Side-chain substitutions in a minibinder designed against thioredoxin

The target was thioredoxin: MQIDELSFDTEVLQSHQLVLVDFWAPWCGPCRMIAPILDEIAQELDIKVVKLNTDENPNLATEYGIRSIPTLMLFKKGQRLDTVIGAVPKSTLMNTIEKYL

The starting binder was: PLKPEEVNPDHLEQYIQVVKENDPNVSLKEVIRFHVQGVEQLRIQKENGLSEDELREVVEMIADGAKKEFGLTDEKARQIYDIMMEVMYEVINQ

Predicted structure:
């Protein structure tokens, strides 16, 4: 699910579900490497996965201090719970997510 | 971002050769970018404390990504994996 600066509050901060935000850009090879892993996780766990294109949404990227991509952030009930920098294996990402389920 | 001059030139040369043997018309700029991004990911994840086994999984992800990006045969993708394993061991030993 693609989101933007207009929908971020509604889709991420106001969600009662655990939300994984994927900060990405089209030029980012490592972002493409994790995309299928994120699709699998969205099917396997009770988690909402959303994607935010940092080229199209620079104000949010700045607000959340995005210095490299991919960056994955976990949110629940409006709170940032955790951040994963770079492309990690599925098992590493699952271990992080499961702490908050 | 990591610059091409900041990676091991022997690994970069081998990587370029494998991809060009698969498709001589490939964009050299894109091949260099993809290799450098892969090296950068291994350095980031080593610094983040990933184990050798977890770094091997990152190498697998990089080789699969290169296979998809450049339309590599299984043989050429395995050659990319081997090159990136050499990168991984260089990263671990520093």
């Amino acid at each position: 699910m693609q989101i933007d600066e207009l929908s971020f509050d509604t889709e991420v901060l106001q969600s009662h579900q655990l939300v994984l935000v994927d900060f990405w850009a089209p030029w980012c090879g490592p972002c493409r490497m994790i995309a299928p892993i994120l699709d699998e996780i969205a099917q396997e766990l009770d988690i909402k996965v959303v994607k935010l294109n940092t080229d199209e949404n620079p104000n949010l990227a700045t607000e959340y201090g995005i210095r490299s991509i991919p960056t994955l952030m976990l949110f629940k009930k409006g709170q940032r719970l955790d951040t994963v920098i770079g492309a990690v294996p599925k098992s590493t990402l699952m271990n992080t997510i499961e702490k908050y389920l | 971002p990591l610059k091409p001059e900041e990676v091991n030139p022997d690994h970069l040369e081998q990587y370029i050769q494998v991809v060009k043997e698969n498709d001589p018309n490939v964009s050299l700029k894109e091949v260099i970018r993809f290799h450098v991004q892969g090296v950068e990911q291994l350095r980031i994840q080593k610094e983040n404390g990933l184990s050798e086994d977890e770094l091997r999984e990152v190498v697998e992800m990089i080789a699969d990504g290169a296979k998809k990006e450049f339309g590599l045969t299984d043989e050429k993708a395995r050659q990319i994996y081997d090159i990136m394993m050499e990168v991984m061991y260089e990263v671990i030993n520093q």

All structures and binding changes described here were predicted by computation, and none was measured.

The first mutant combined p.Gln37Ile and p.Asn48Phe in helix 2, and was predicted to bind far worse than the starting design, which served as the template. Binder Gln37 had rested on target Pro30 and hydrogen-bonded to the backbone of target Gly29, while binder Asn48 had grazed target Ile85. The mutant could not be placed reliably, and neither substitution could be blamed alone.

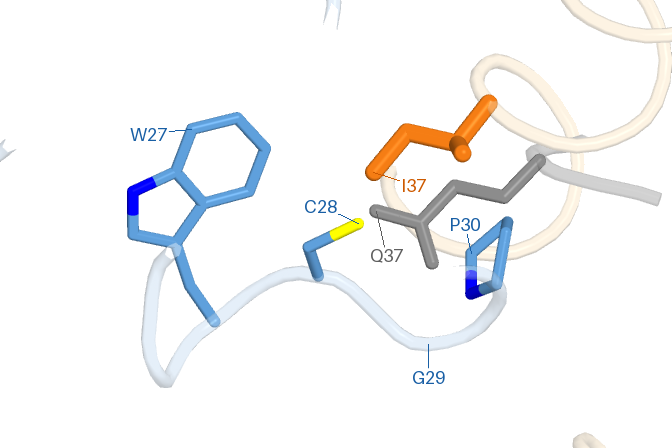
Substitution p.Gln37Ile by target Trp27, Gly29 and Pro30, with the old side chain gray, the new one orange and target residues blue. Each close-up shows one of several predicted models, with close polar atoms joined by dashes; the text counts only contacts that most of the models share.

In helix 3, p.Glu69Phe was predicted to be severely damaging. The glutamate had formed a salt bridge with target Arg32, which an uncharged ring cannot replace. That loss probably explained why no convincing complex emerged.

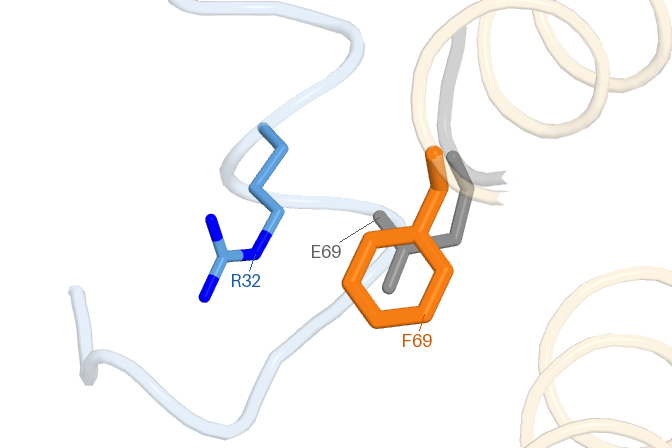
Substitution p.Glu69Phe beside target Arg32.

With p.Gln41Glu in helix 2 and p.Ile62Glu in helix 3, predicted affinity decreased. Binder Gln41 had touched target Pro30 and hydrogen-bonded to the backbone of target Ala87, and binder Ile62 had lain against target Met33. The binding mode became uncertain, perhaps because burying carboxylates on this nonpolar surface was costly.

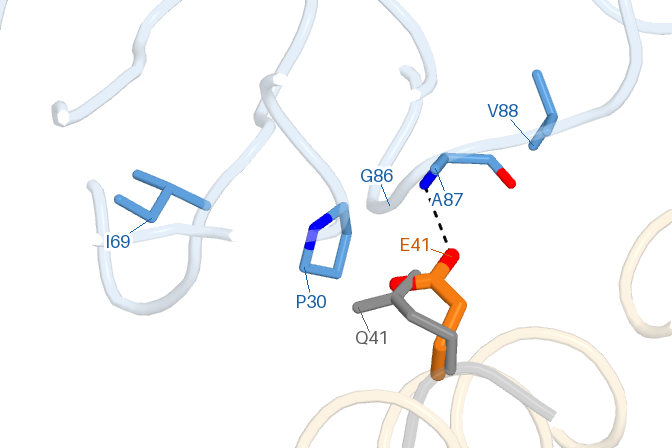
Substitution p.Gln41Glu among target Pro30, Ile69 and Ala87.

Pairing p.Asn48Leu with p.Met61Glu was predicted to impair binding greatly. Binder Asn48 had only brushed target Ile85, whereas Met61, in binder helix 3, had pressed against target Val88. A charge at that hydrophobic contact seemed the likelier cause, although no dependable structure or single substitution confirmed it.

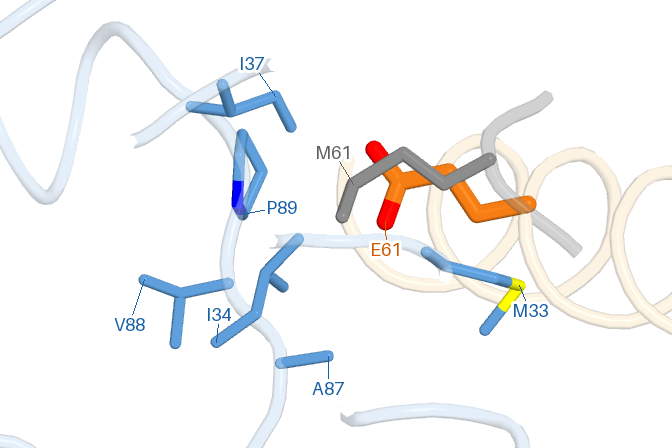
Substitution p.Met61Glu near target Met33, Val88 and Pro89.

The helix 2 substitution p.Arg33Met was predicted to be harmless, though no improvement. Arginine and methionine both just reached target Trp27, suggesting that the charge contributed little. The template was kept.

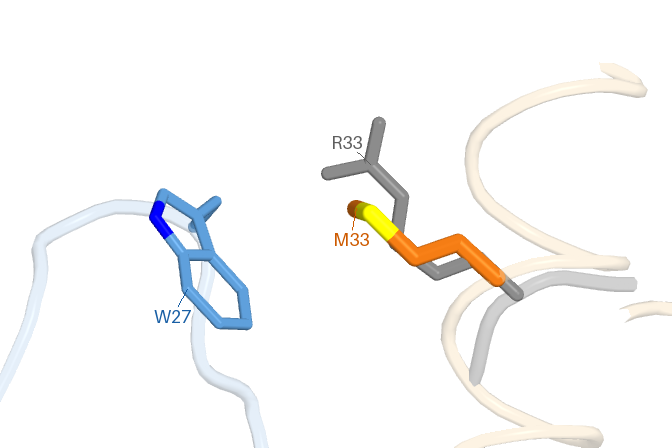
Substitution p.Arg33Met beside target Trp27.

Predicted affinity was also essentially unchanged by p.Asp64Glu in helix 3. Neither acidic side chain made lasting contact with thioredoxin, and the substitution was not retained.

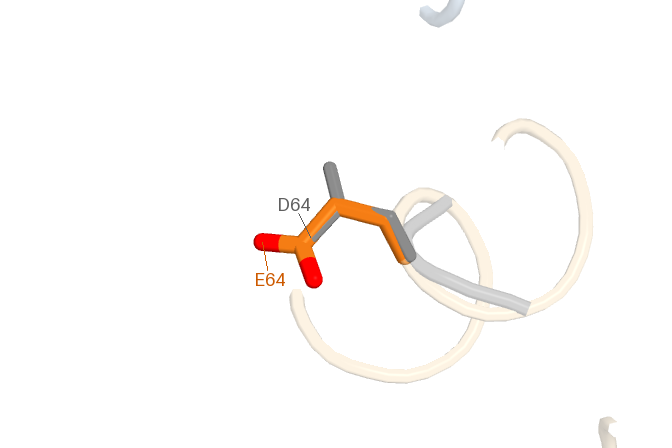
Substitution p.Asp64Glu, with no target residue close enough to draw.

The p.Ile44Val mutant, altered in helix 2, was predicted to bind worse. Isoleucine had packed against target Ile85, which valine, one carbon smaller, scarcely reached. This hydrophobic contact evidently depended on side-chain length.

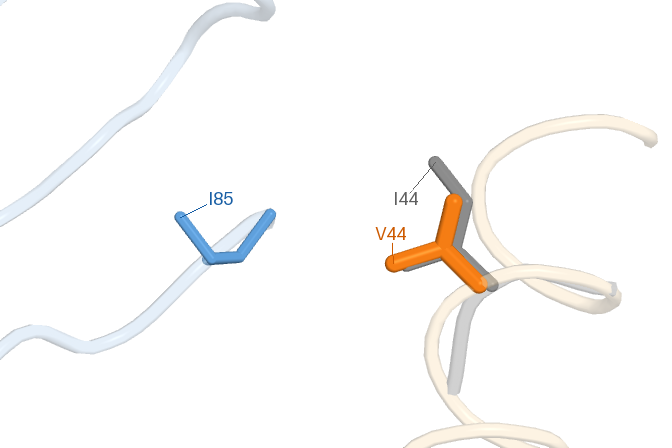
Substitution p.Ile44Val facing target Ile85.

Introducing p.Arg33Gly was predicted to be harmful. The faint contact with target Trp27 disappeared, although binder Phe34 gained one with target Met33. Since methionine had been tolerated here, glycine's tendency to destabilize helices was a more plausible cause than the lost charge.

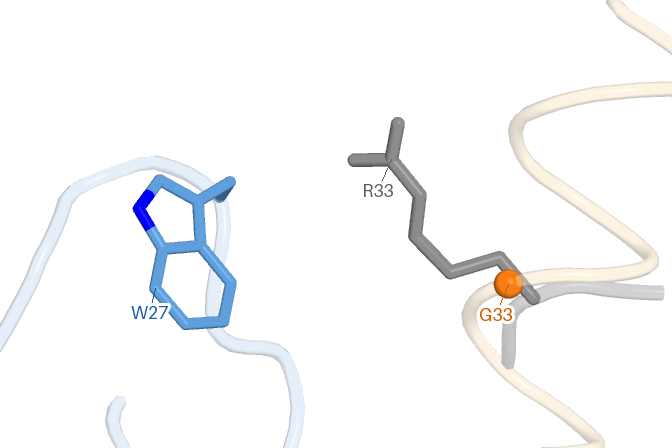
Substitution p.Arg33Gly next to target Trp27.

Together, p.Gln41Ile and the helix 3 substitution p.Gly65Phe were predicted to be tolerated, with no net gain. Where glycine had hardly touched target Met33, phenylalanine covered target Gly29, Arg32 and Met33, and binder Met61 now reached target Pro89. Binder Ile41 still met target Pro30, but binder positions 41 and 37 lost their hydrogen bonds to the target backbone. Gains and losses may have cancelled, and the template stood.

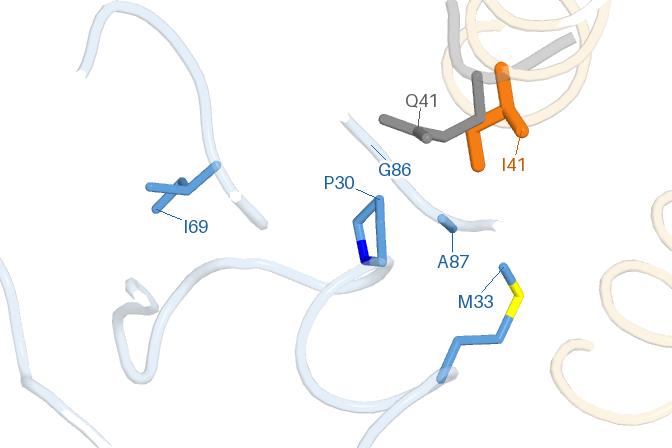
Substitution p.Gln41Ile among target Pro30, Met33 and Ala87.

Combining p.Val58Glu and p.Gly65Asp in helix 3 sharply decreased predicted affinity. The valine had sat on target Pro89 and the glycine close to target Met33. No reliable arrangement was found for the mutant, consistent with acidic groups being poor partners for these nonpolar residues.

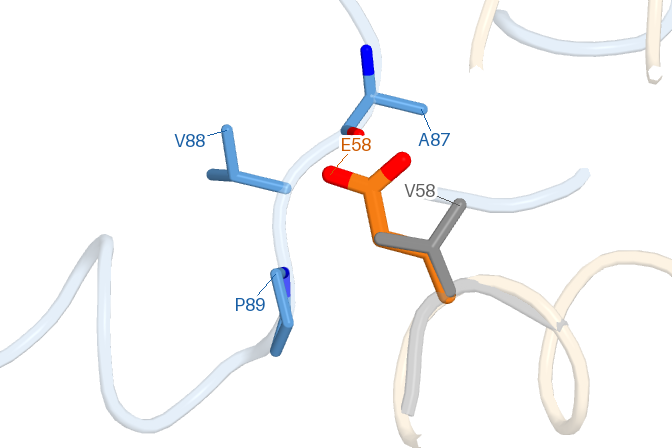
Substitution p.Val58Glu, overlaid on the template's pose, near target Ala87, Val88 and Pro89.

Also in helix 3, p.Glu57Asn was predicted to impair binding. Glutamate had leaned on target Pro89, presumably through its methylene groups. The shorter asparagine may have lacked that reach, but the complex was too uncertain to tell.

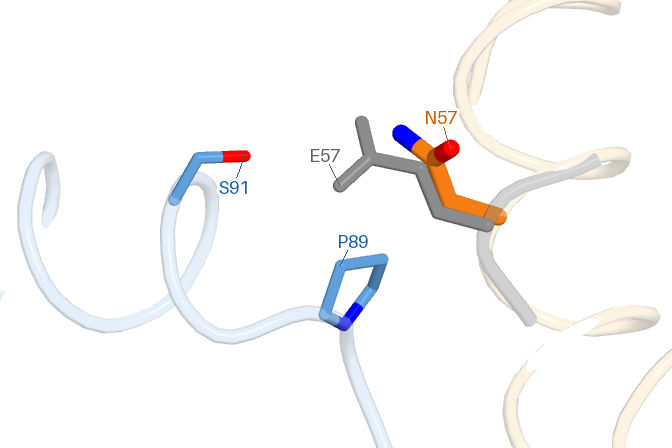
Substitution p.Glu57Asn near target Pro89 and Ser91.

A mutant carrying p.Arg33Lys and p.Glu69Gln was predicted to bind worse. Binder Arg33 had merely skimmed target Trp27, while binder Glu69 had paired with target Arg32. The new contacts could not be established, but both neutral replacements of Glu69 had now accompanied a loss, suggesting that its charge mattered.

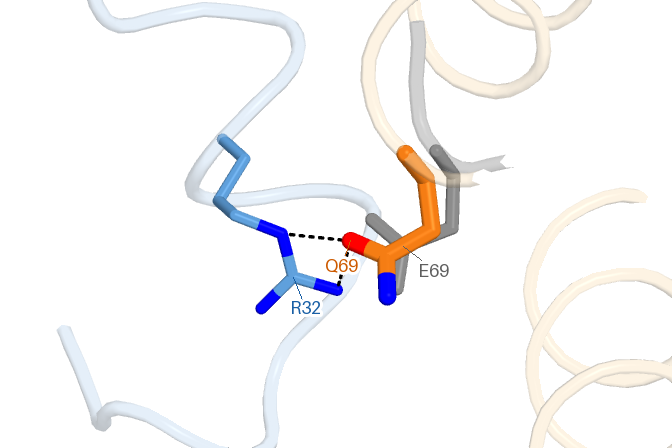
Substitution p.Glu69Gln beside target Arg32.

The helix 2 pair p.Val31Ala and p.Arg43Ile was predicted to be neutral. Neither position engaged thioredoxin steadily before or after. Binder Gln45 lost its hydrogen bond to the backbone of target Ala87 at no apparent cost, and the template remained unchanged.

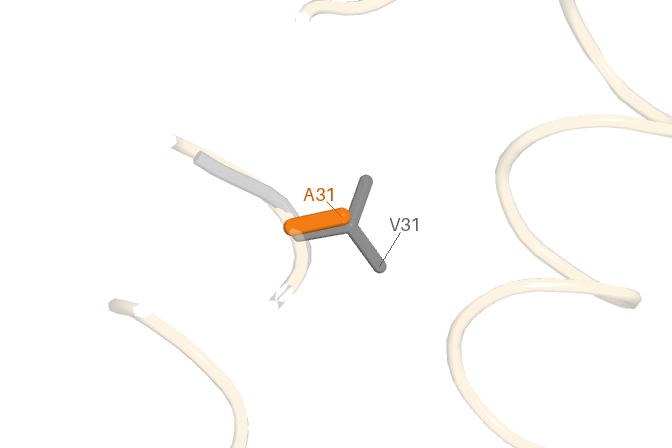
Substitution p.Val31Ala, with no target residue within drawing range.

Joining p.Val19Ala in helix 1 with p.Gly65Phe was predicted to be highly advantageous. Binder position 19 made no persistent target contact in either form. The phenylalanine again replaced glycine's marginal contact with packing across target Gly29, Arg32 and Met33, and binder Met61 again gained target Pro89. This time Gln41 and Gln37 of the binder kept their hydrogen bonds. The ring probably helped by filling a gap, although a contribution from p.Val19Ala could not be excluded. Both substitutions entered the template.

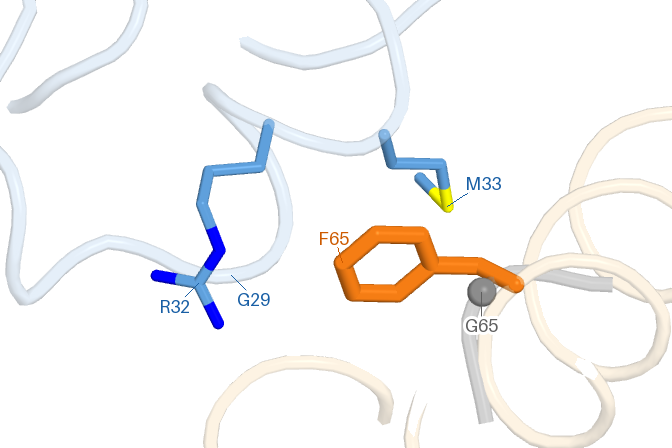
Substitution p.Gly65Phe with target Gly29, Arg32 and Met33.

On this template, p.Arg33Val with p.Gln41Met was predicted to be very harmful. Valine gave up the light contact with target Trp27. Methionine touched target Pro30, Met33 and Ala87 but lacked glutamine's hydrogen bond to the backbone of the last. Extra packing apparently could not replace that bond, though valine's poor fit to helices may also have counted.

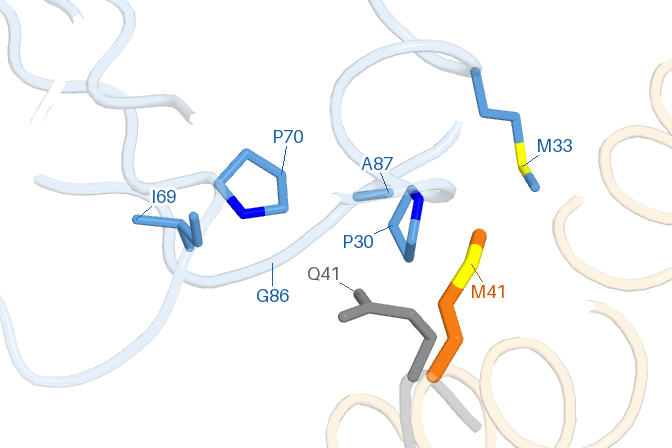
Substitution p.Gln41Met among target Pro30, Met33 and Ala87.

Predicted affinity fell steeply with p.Gln37Val. In this template the glutamine had hydrogen-bonded to the backbone of target Trp27 and Gly29, and valine preserved only the packing against target Pro30. Binder Gln45 also lost its bond to target Ala87. New contacts from binder Glu57 to target Ser91 and binder Met61 to target Ala87 did not compensate, implying that binder position 37 needed a longer, polar side chain.

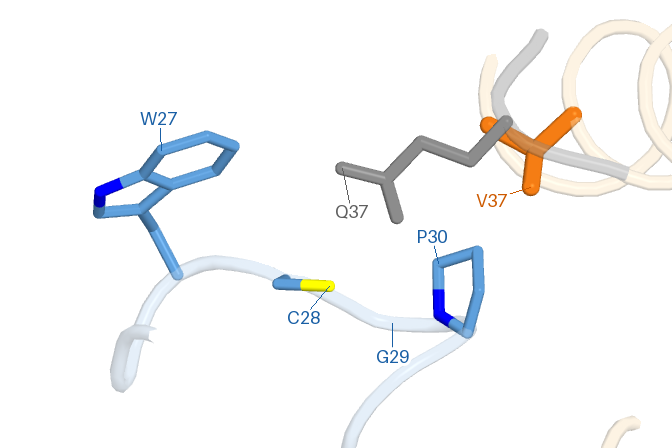
Substitution p.Gln37Val by target Trp27, Gly29 and Pro30.

The mutant with p.Phe34Ile and p.Gln41Ala, both in helix 2, was predicted to bind much worse. Binder Phe34 had lightly touched target Gly29 and Arg32, and binder Gln41 had bridged target Pro30 and Ala87. Neither replacement held any target contact, although binder Glu57 gained a hydrogen bond to target Ser91. Losing the glutamine was probably the larger cost.

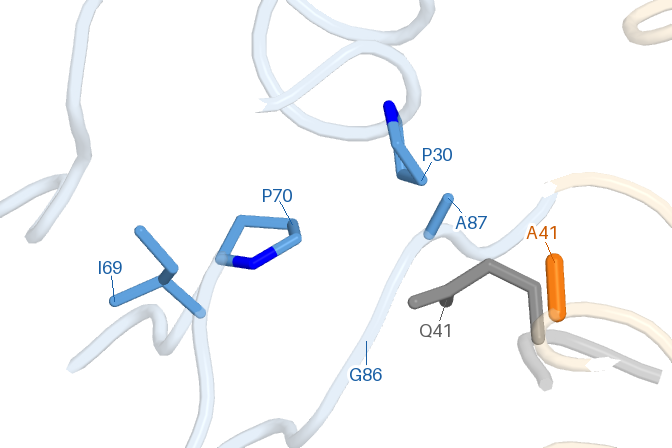
Substitution p.Gln41Ala among target Pro30, Ile69 and Ala87.

The single substitution p.Gln37Glu was predicted to improve binding, and it joined the template. Glutamate stayed against target Pro30 but lacked glutamine's hydrogen bonds to target Trp27 and Gly29, so the contacts did not explain the gain. Unlike valine or isoleucine, it did conserve glutamine's shape and a polar tip.

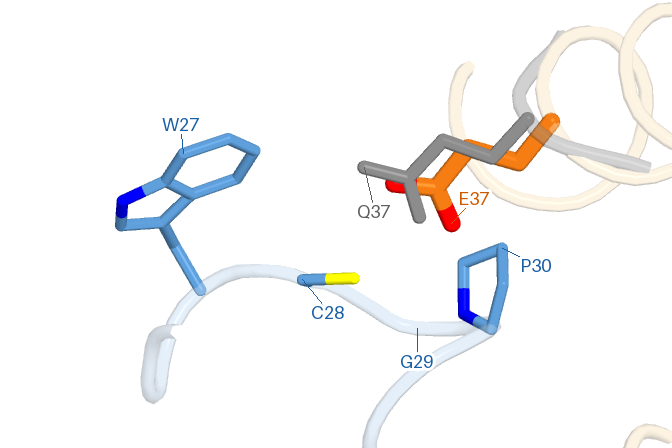
Substitution p.Gln37Glu by target Trp27, Gly29 and Pro30.

Predicted affinity increased with p.Gln45Val in helix 2, which was also retained. Glutamine's hydrogen bond to the backbone of target Ile85 gave way to packing against target Gly86. Binder Ile44 and Asn48 settled onto target Ile85, and binder Gln41 gained a hydrogen bond to the backbone of target Ile69, while binder Met61 lost contact with target Ile37. The compact valine may have let the helix sit closer to the target.

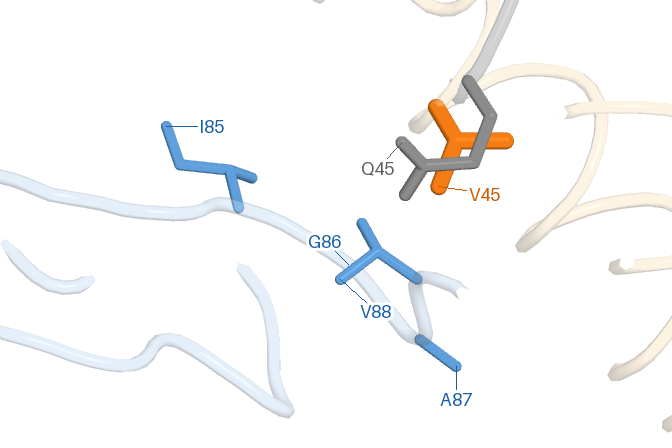
Substitution p.Gln45Val along target Ile85, Gly86, Ala87 and Val88.

The best design carried p.Val19Ala, p.Gln37Glu, p.Gln45Val and p.Gly65Phe. It had a confidently modelled interface and was predicted to bind far better than the start. Its sequence was: PLKPEEVNPDHLEQYIQVAKENDPNVSLKEVIRFHVEGVEQLRIVKENGLSEDELREVVEMIADFAKKEFGLTDEKARQIYDIMMEVMYEVINQ

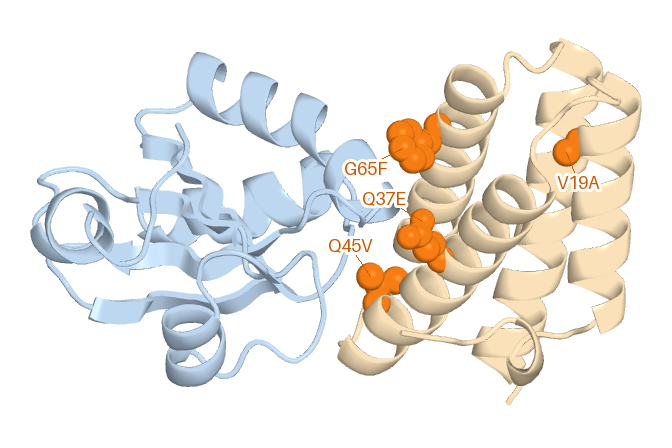
The final complex, with thioredoxin pale blue, the binder pale orange and side chains differing from the start as orange spheres.

Overall, the predictions favored a binder that met thioredoxin's exposed backbone with polar groups and its nonpolar patches with close packing. In binder helix 2, this meant glutamine at 41, bonded to the backbone of target Ile69 and Ala87, and a long polar residue at 37, preferably glutamate, which hydrogen-bonded to target Gly29 in the final complex. Isoleucine at 44 and valine at 45 suited target Ile85 and Gly86.

In binder helix 3, the predictions favored hydrophobic Val58, Met61 and Ile62 over target Met33, Val88 and Pro89, and phenylalanine at 65 when binder Gln41 was kept. Glutamate was preferred at 57, reaching target Pro89 and Ser91, and at 69, pairing with target Arg32. The predictions disfavored glycine at binder position 33, branched hydrophobic residues at 37, shorter side chains at 44 or 57, and loss of the charge at 69. On the evidence of double mutants only, they also argued against replacing binder Gln41 or placing acidic groups at 58, 61, 62 or 65.